Designing a minibinder for a PD-(D/E)XK nuclease family protein

The target is a PD-(D/E)XK nuclease family protein from Bifidobacterium crudilactis.

Target sequence: VGVAVLVDGDIDAGHLSFLDPVQVRDLTLPDVEAEAQALGQASTTDTGGQLLLWKRRLAASPWARRTPLWVERPIVAYLEGSVVNGKLDAVFKGGLDESDPTKAFTIVDWKTGHRPRNAAERDRKLMQLEIYRLLLSVIEDVELDSIDACLYYLSEETADSAEIPVRGNTRKEIMDSVRLGVPETSDND

Starting binder: MSLKEKFEKLKKRVEELKKYIAVKIDLSYDEIVELLKMFSEEGFIAVVVEEGGDQYLKVRPDKEQ

Predicted complex (target, then binder):
Amino acid sequence: VGVAVLVDGDIDAGHLSFLDPVQVRDLTLPDVEAEAQALGQASTTDTGGQLLLWKRRLAASPWARRTPLWVERPIVAYLEGSVVNGKLDAVFKGGLDESDPTKAFTIVDWKTGHRPRNAAERDRKLMQLEIYRLLLSVIEDVELDSIDACLYYLSEETADSAEIPVRGNTRKEIMDSVRLGVPETSDND
Amino acid sequence: MSLKEKFEKLKKRVEELKKYIAVKIDLSYDEIVELLKMFSEEGFIAVVVEEGGDQYLKVRPDKEQ
């Protein structure tokens, strides 16, 4: 039997759960600070200041103007001899390009660490999302090709630098990756 | 009802409909993993998803796309 694949890779995932784009899009900086203090964040720690920055970047992102259909939804699957445990950070109706009628959903995975430093690191992180595309296609009974996904780095100042879309791998490519081993989840994202 | 009996009933339902089914379940993690393995071994693709504190099994025949 295979080893469990992906859980969310962000140790601080509980804190990021309040970064629902709909809930934060109208916040001002003072409102964000009040919410961080209510969550027990110390005003003098780097963590408290970073949470405020991440909330501002999320609120300024294009995803803040869209309503997520699901947030923080745990999933379990068995693929290619392996148990896959995961959690969908956010799923939105429509594709990365909202005007594309061929797309039903987009999976967005929020990241707080730095962008990948090279293509190999990026591809490993994106493969996790490719697996999630396959699982969501089963959950919603839609074509795999109708599902987009991206990483969204809250560590980045602009949406253009923050958003890294998947390639859109085929089912076979995704299953081959699971059989050979799943991407490492060592990054704090 | 045993887990194998539950699997056989669900499998029969999927085979009769020849398409996707979704059903609420209430199983332990170990039972979920075993159920998912049974489906996988029989040529199905299945996912358990949590929604509102409830567990849902989503399964369909595993066909190439």

All structures and outcomes here are computed predictions, not laboratory measurements.

1. What does Lys63→Glu do in a loop of the binder? The modelled interface is about as good as before, so the starting binder remains the working design. Lys63 only grazes target Arg171. Glutamate rests against that arginine but also sits near the like-charged target Glu143, so attraction and repulsion may cancel.

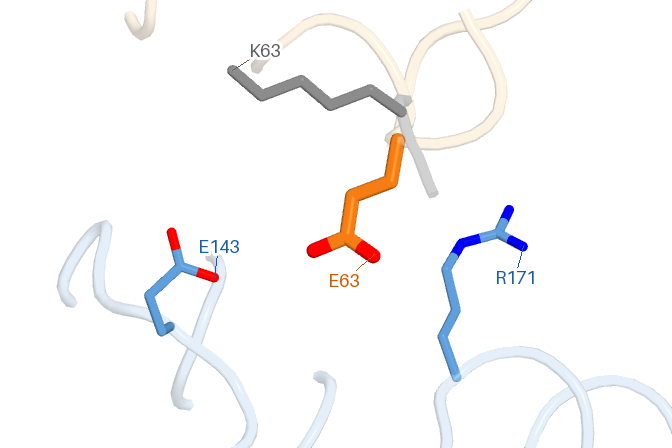
Lys63→Glu beside target Glu143 and Arg171, with the old side chain gray, the new one orange and target residues blue. Only one of the repeated predictions is pictured each time, with dashes for its possible hydrogen bonds; the discussion ignores those that don't recur across predictions.

2. How does Ser40→Ala fare in the binder's second helix? Predicted binding is essentially unchanged, and serine stays. Both small side chains lie against target Tyr78, which suggests that the hydroxyl is dispensable. A new contact between binder Glu64 and target Arg171 brings no evident benefit.

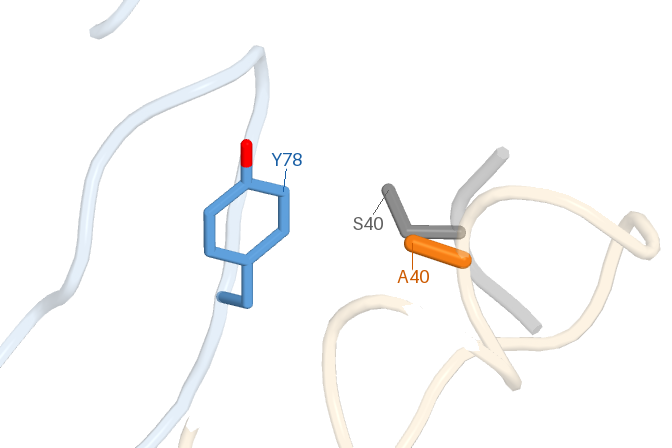
Ser40→Ala beside target Tyr78.

3. What follows from combining Tyr20→Met, Val47→Ala and Lys58→Pro? The variant is predicted to bind far more weakly and is dropped. Tyr20 and Lys58 both hydrogen-bond to the backbone of target Ile139, whereas their replacements only brush that residue. Ala47, in the second strand, keeps valine's contact with target Ile139 and reaches Ala77, but loses Leu135 and Val138. The binder also shifts position. Lost hydrophobic packing and a proline in the third strand are plausible causes, but the three effects cannot be separated.

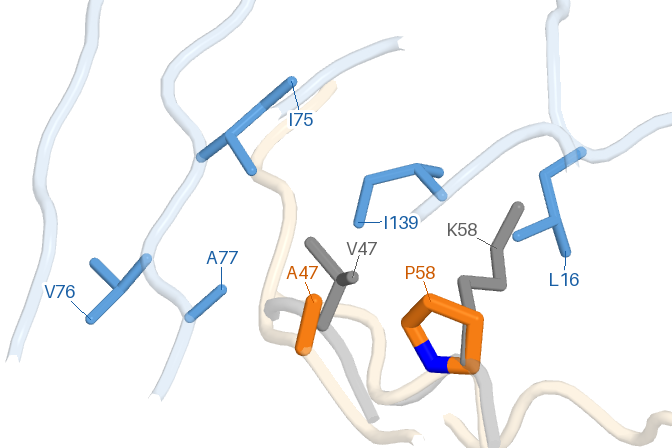
Val47→Ala and Lys58→Pro near target Ile75, Ala77 and Ile139, with the old binder laid onto the new pose.

4. Does Glu50→Asp matter in the second strand? It is expected neither to help nor to hurt, and is not kept. Either residue touches target Pro74 and forms a backbone-to-backbone hydrogen bond with it, a bond that a shorter side chain leaves intact.

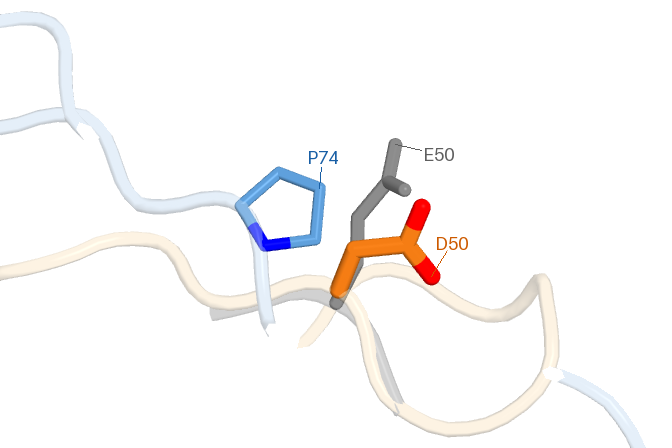
Glu50→Asp beside target Pro74.

5. What happens with Tyr20→Gly, in a binder loop? The modelled interface improves, and this variant becomes the working design. Tyrosine hydrogen-bonds to the backbone of target Ile139 and leans on Asp141, while glycine scarcely reaches Asp141. Losing contacts does not explain a gain, though glycine may let the loop settle more comfortably. The result also suggests that losing tyrosine is not in itself the trouble in variant 3.

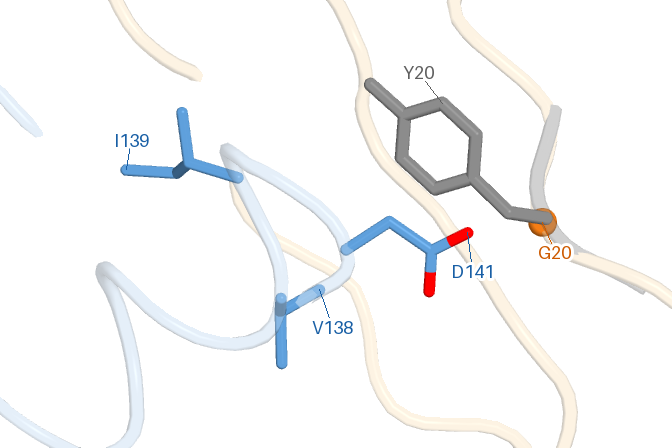
Tyr20→Gly near target Val138, Ile139 and Asp141.

6. What is the effect of Leu36→Phe in the second helix? It is expected to hurt, so leucine stays. The ring retains leucine's contacts with target Val76 and Ala77 and adds Tyr78, but binder Tyr29 loses its packing against target Val76 and Asn85. The bulkier group may disturb how the helix sits, at a cost that small gains elsewhere do not repay.

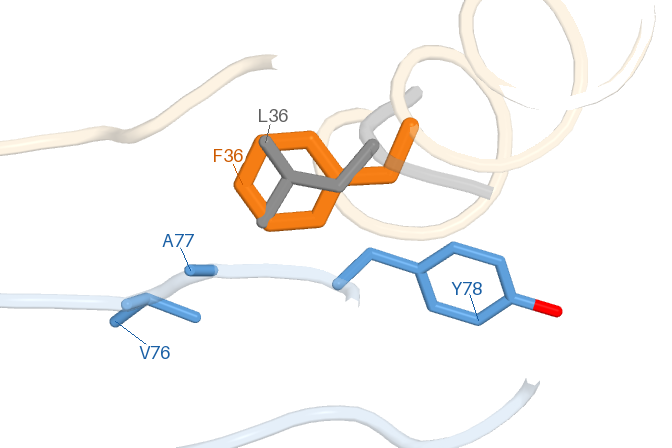
Leu36→Phe beside target Val76, Ala77 and Tyr78.

7. How does Glu50→Val compare with the working design? The two are about level by the score, and glutamate stays. Valine preserves both the packing and the backbone hydrogen bond with target Pro74. Since a hydrophobic residue serves as well as either acid, the backbone appears to do the work here.

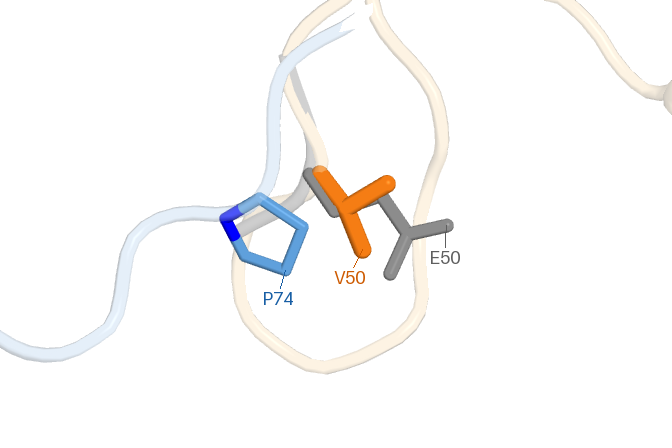
Glu50→Val beside target Pro74.

8. What comes of Glu51→Asp, Tyr56→Ile and Lys58→Arg together? Predicted binding hardly moves, and none is adopted. Asp51 preserves the salt bridge to target Arg73, and neither residue at position 56 has a steady hold on the target. Arg58 keeps lysine's packing and hydrogen bond at target Ile139, adds Val138, and no longer sits near the positive Arg73. The main interactions survive, which fits the outcome.

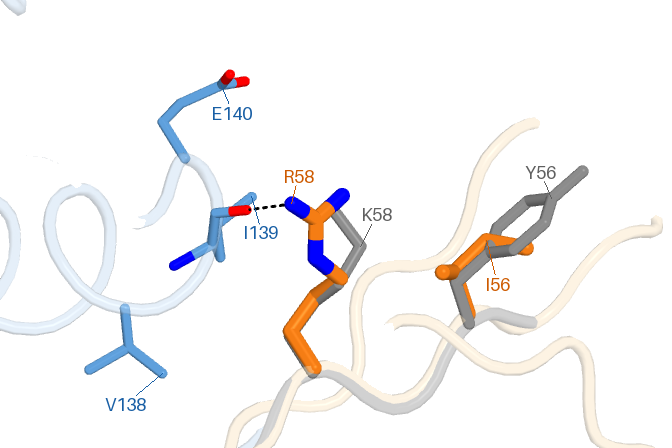
Lys58→Arg and Tyr56→Ile, with target Val138, Ile139 and Glu140.

9. Does Glu64→Thr, near the binder's C terminus, make a difference? The modelled interface is no better or worse to speak of, so the working design stands. Threonine touches target Arg171 as glutamate does and adds a hydrogen bond to it, while binder Glu51 gains one to target Trp70. Polar bonds at an edge compete with water and may be worth little.

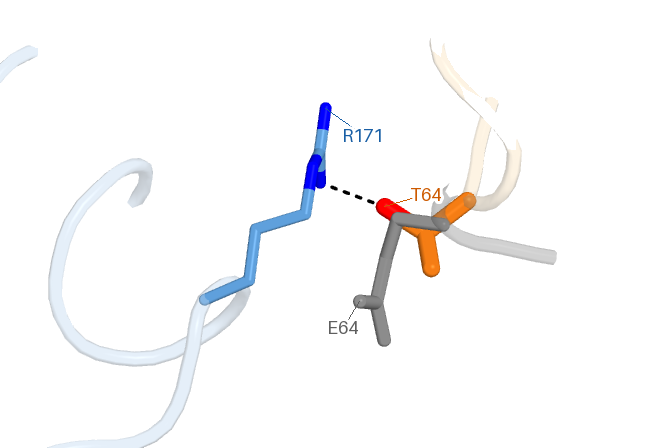
Glu64→Thr beside target Arg171.

10. How do Ile32→Trp, Lys37→Val and Glu64→Tyr fare as a set? The modelled interface deteriorates sharply, and the set is discarded. In the second helix, Ile32 rests on target Val76, but tryptophan finds no stable contact. Val37 still meets target Tyr78, Tyr64 still meets target Arg171, and binder Lys63 gains a salt bridge to target Glu143. A poorly fitting tryptophan is the natural suspect, though it is not tested alone.

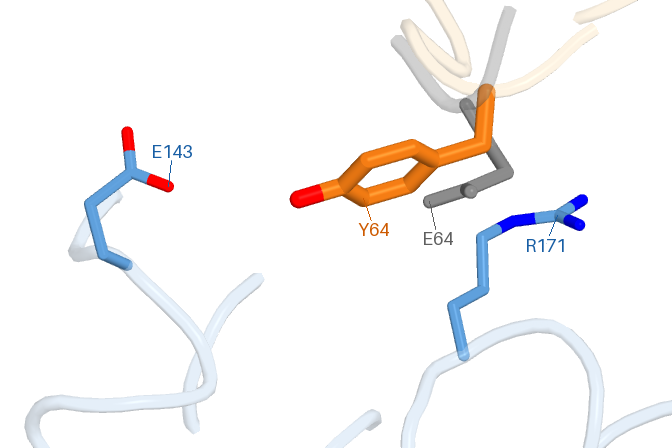
Glu64→Tyr near target Glu143 and Arg171.

11. What results from Val47→Phe, Val49→Lys and Asp62→Leu? The variant is far inferior by the score and is set aside. It cannot be placed reliably on the target, so its contacts are unknown. In the working design, the two valines cover target Ile75, Leu135, Val138 and Ile139 between them, and Asp62 pairs with target Arg171. Crowding that hydrophobic patch, putting a charge into it and removing the salt bridge could each contribute.

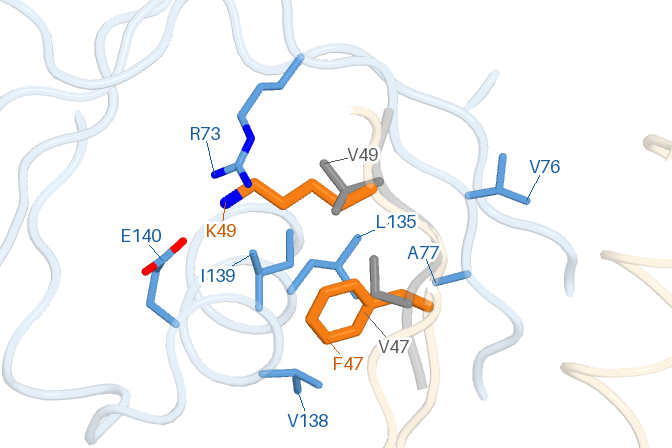
Val47→Phe and Val49→Lys near target Arg73, Leu135, Val138 and Ile139, with the variant laid onto the earlier design's pose.

12. What do Tyr29→Phe, Val49→Ala and Lys58→Arg do together? The variant is predicted to bind more tightly, and all three enter the working design. Phe29, in the second helix, gives up tyrosine's hydrogen bond to target Asn85 but still lies against Val76 and Asn85. Ala49 keeps target Ile75 and Ile139 while releasing Arg73. Arg58 hydrogen-bonds to the target backbone at both Val138 and Ile139, where lysine bonds only to Ile139. Binder Glu50 and Glu51 gain hydrogen bonds to target Arg73 and Trp70 respectively, although binder Arg60 loses its bonds to target Ser137. Alanine may let the strand seat more closely, but no single substitution can take the credit.

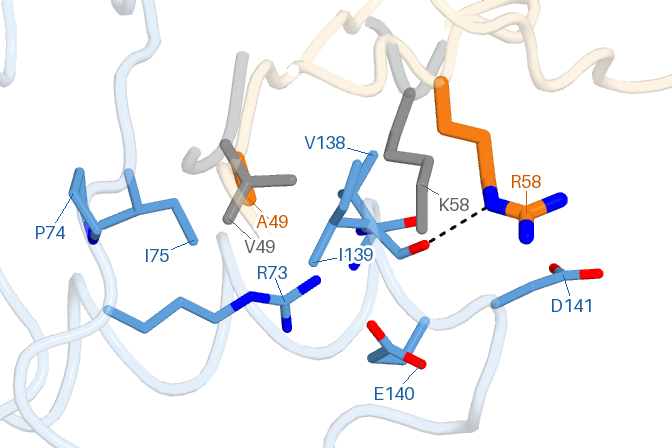
Lys58→Arg and Val49→Ala near target Arg73, Ile75, Val138, Ile139 and Asp141.

13. How does Lys63→Glu behave in this new setting? Predicted binding again stays much the same, and lysine remains. Either residue makes only glancing contact with target Arg171, so reversing the charge probably has little to act on.

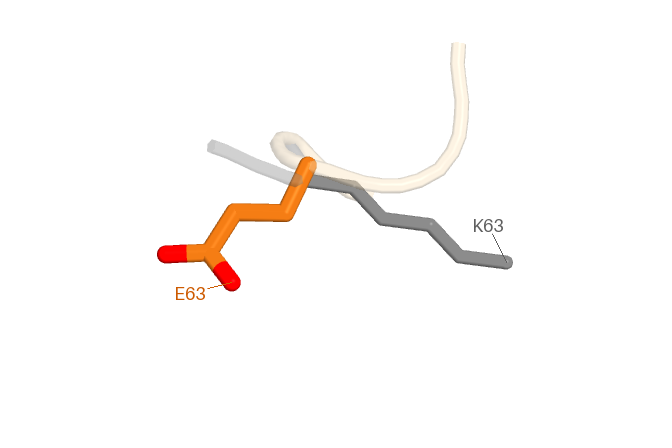
Lys63→Glu, with no target residue near enough to be drawn.

14. What is the outcome of Ile32→Phe, Lys37→Trp and Glu50→Tyr? The combination is expected to hurt and is not retained. Phe32 still touches target Val76, Trp37 still touches target Tyr78, and Tyr50 keeps the backbone bonds to target Arg73 and Pro74. However, binder Ser40 loses contact with target Tyr78. The rings reach no new partners, and the two on the helix may crowd it.

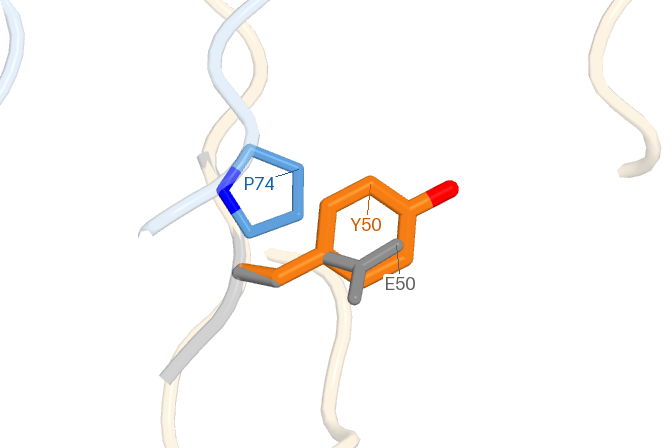
Glu50→Tyr beside target Pro74.

15. Where do Phe29→Lys, Val47→Ile and Glu51→Tyr lead? Predicted binding is much weaker, and the working design stands. Lys29 leaves target Val76 and barely reaches Asn85. Ile47 holds target Leu135, Val138 and Ile139 but loses Ile75. Tyr51 still touches target Trp70 and avoids a like-charge approach to Glu140, but forfeits the hydrogen bond to Trp70 and the salt bridge to Arg73. Binder Ile32 and Ala49 lose their packing too, so the damage seems spread across helix and strand.

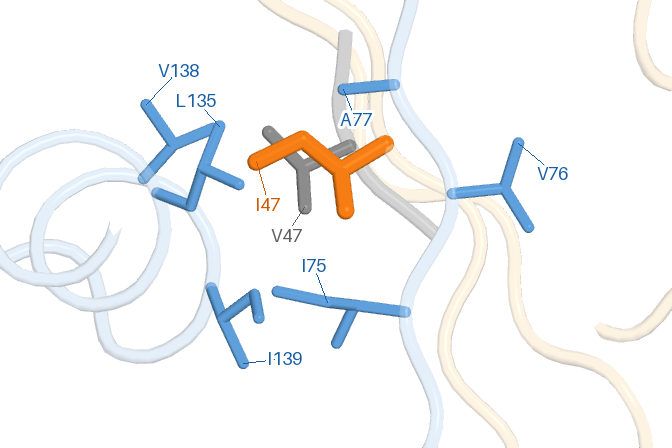
Val47→Ile near target Ile75, Leu135, Val138 and Ile139.

16. What does Arg60→Lys do in the third strand? The modelled interface deteriorates, so arginine stays. By now Arg60 only skims target Val138 and Asp141, whereas lysine presses on both and forms a salt bridge with Asp141. Binder Ile45 also regains target Leu134. These added contacts do not account for the decline.

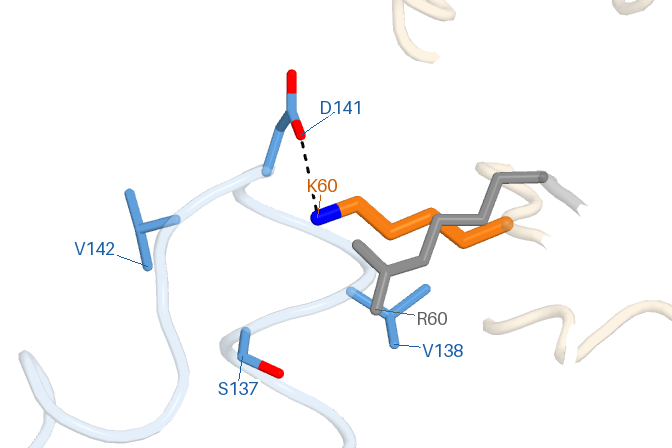
Arg60→Lys near target Ser137, Val138, Asp141 and Val142.

17. How do Leu36→Ile, Glu50→Gln and Asp62→Phe compare with the working design? The variant is inferior by the score and is not adopted. Ile36 adds target Tyr78 to leucine's contacts, much as phenylalanine does in variant 6, and Gln50 keeps glutamate's backbone bonds. Phe62 trades the salt bridge with target Arg171 for a backbone hydrogen bond to it and packing on Met175. The lost charge pair or the altered shape at position 36 could be responsible.

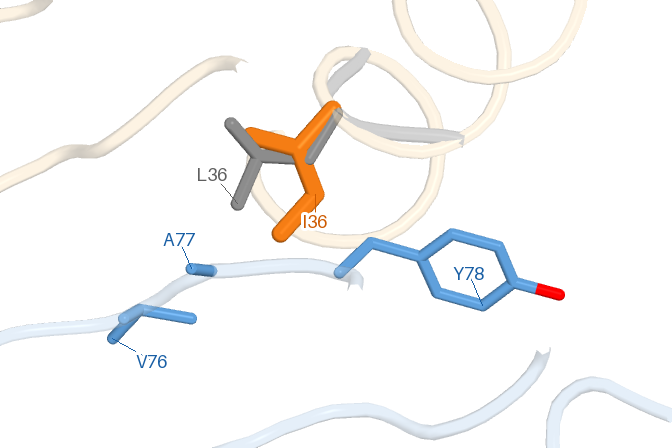
Leu36→Ile beside target Val76, Ala77 and Tyr78.

The best design overall is variant 12, which carries Tyr20→Gly, Tyr29→Phe, Val49→Ala and Lys58→Arg. Its interface is modelled with confidence, and it is far superior to the starting binder by the score.

Final binder: MSLKEKFEKLKKRVEELKKGIAVKIDLSFDEIVELLKMFSEEGFIAVVAEEGGDQYLRVRPDKEQ

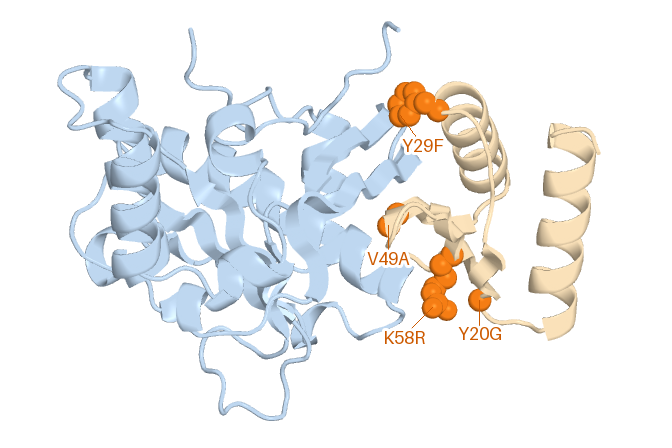
The final complex, with the target pale blue, the binder pale orange and side chains that differ from the start as orange spheres.

For this target, the predictions favor a binder strand that pairs through positions 48 and 50 with the target backbone at Val76 and Pro74. The side chain at 50 can vary, but those facing the hydrophobic patch are best kept compact and nonpolar: Ile45 on target Leu79 and Val138, Val47 on target Ile75, Leu135, Val138 and Ile139, and Ala49 on target Ile75 and Ile139. On the helix, the favored arrangement puts Phe29, Ile32 and Leu36 around target Val76, Val33 on target Val83, and Lys37 and a small residue at 40 against target Tyr78. Around the rim, it has an acid at 51 for target Arg73, Asp62 for target Arg171, and Arg58 for the target backbone at Val138 and Ile139. Glycine is preferred to tyrosine at 20, and arginine to lysine at 60.

The predictions argue against phenylalanine at 36. Less directly, since these substitutions come only in groups, they also discourage rings at 32, lysine at 29 or 49, proline at 58, replacing Val47, and removing the acids at 51 or 62. The changes tried singly at 63 and 64 offer little, and extra contacts alone are a poor guide to a better modelled interface.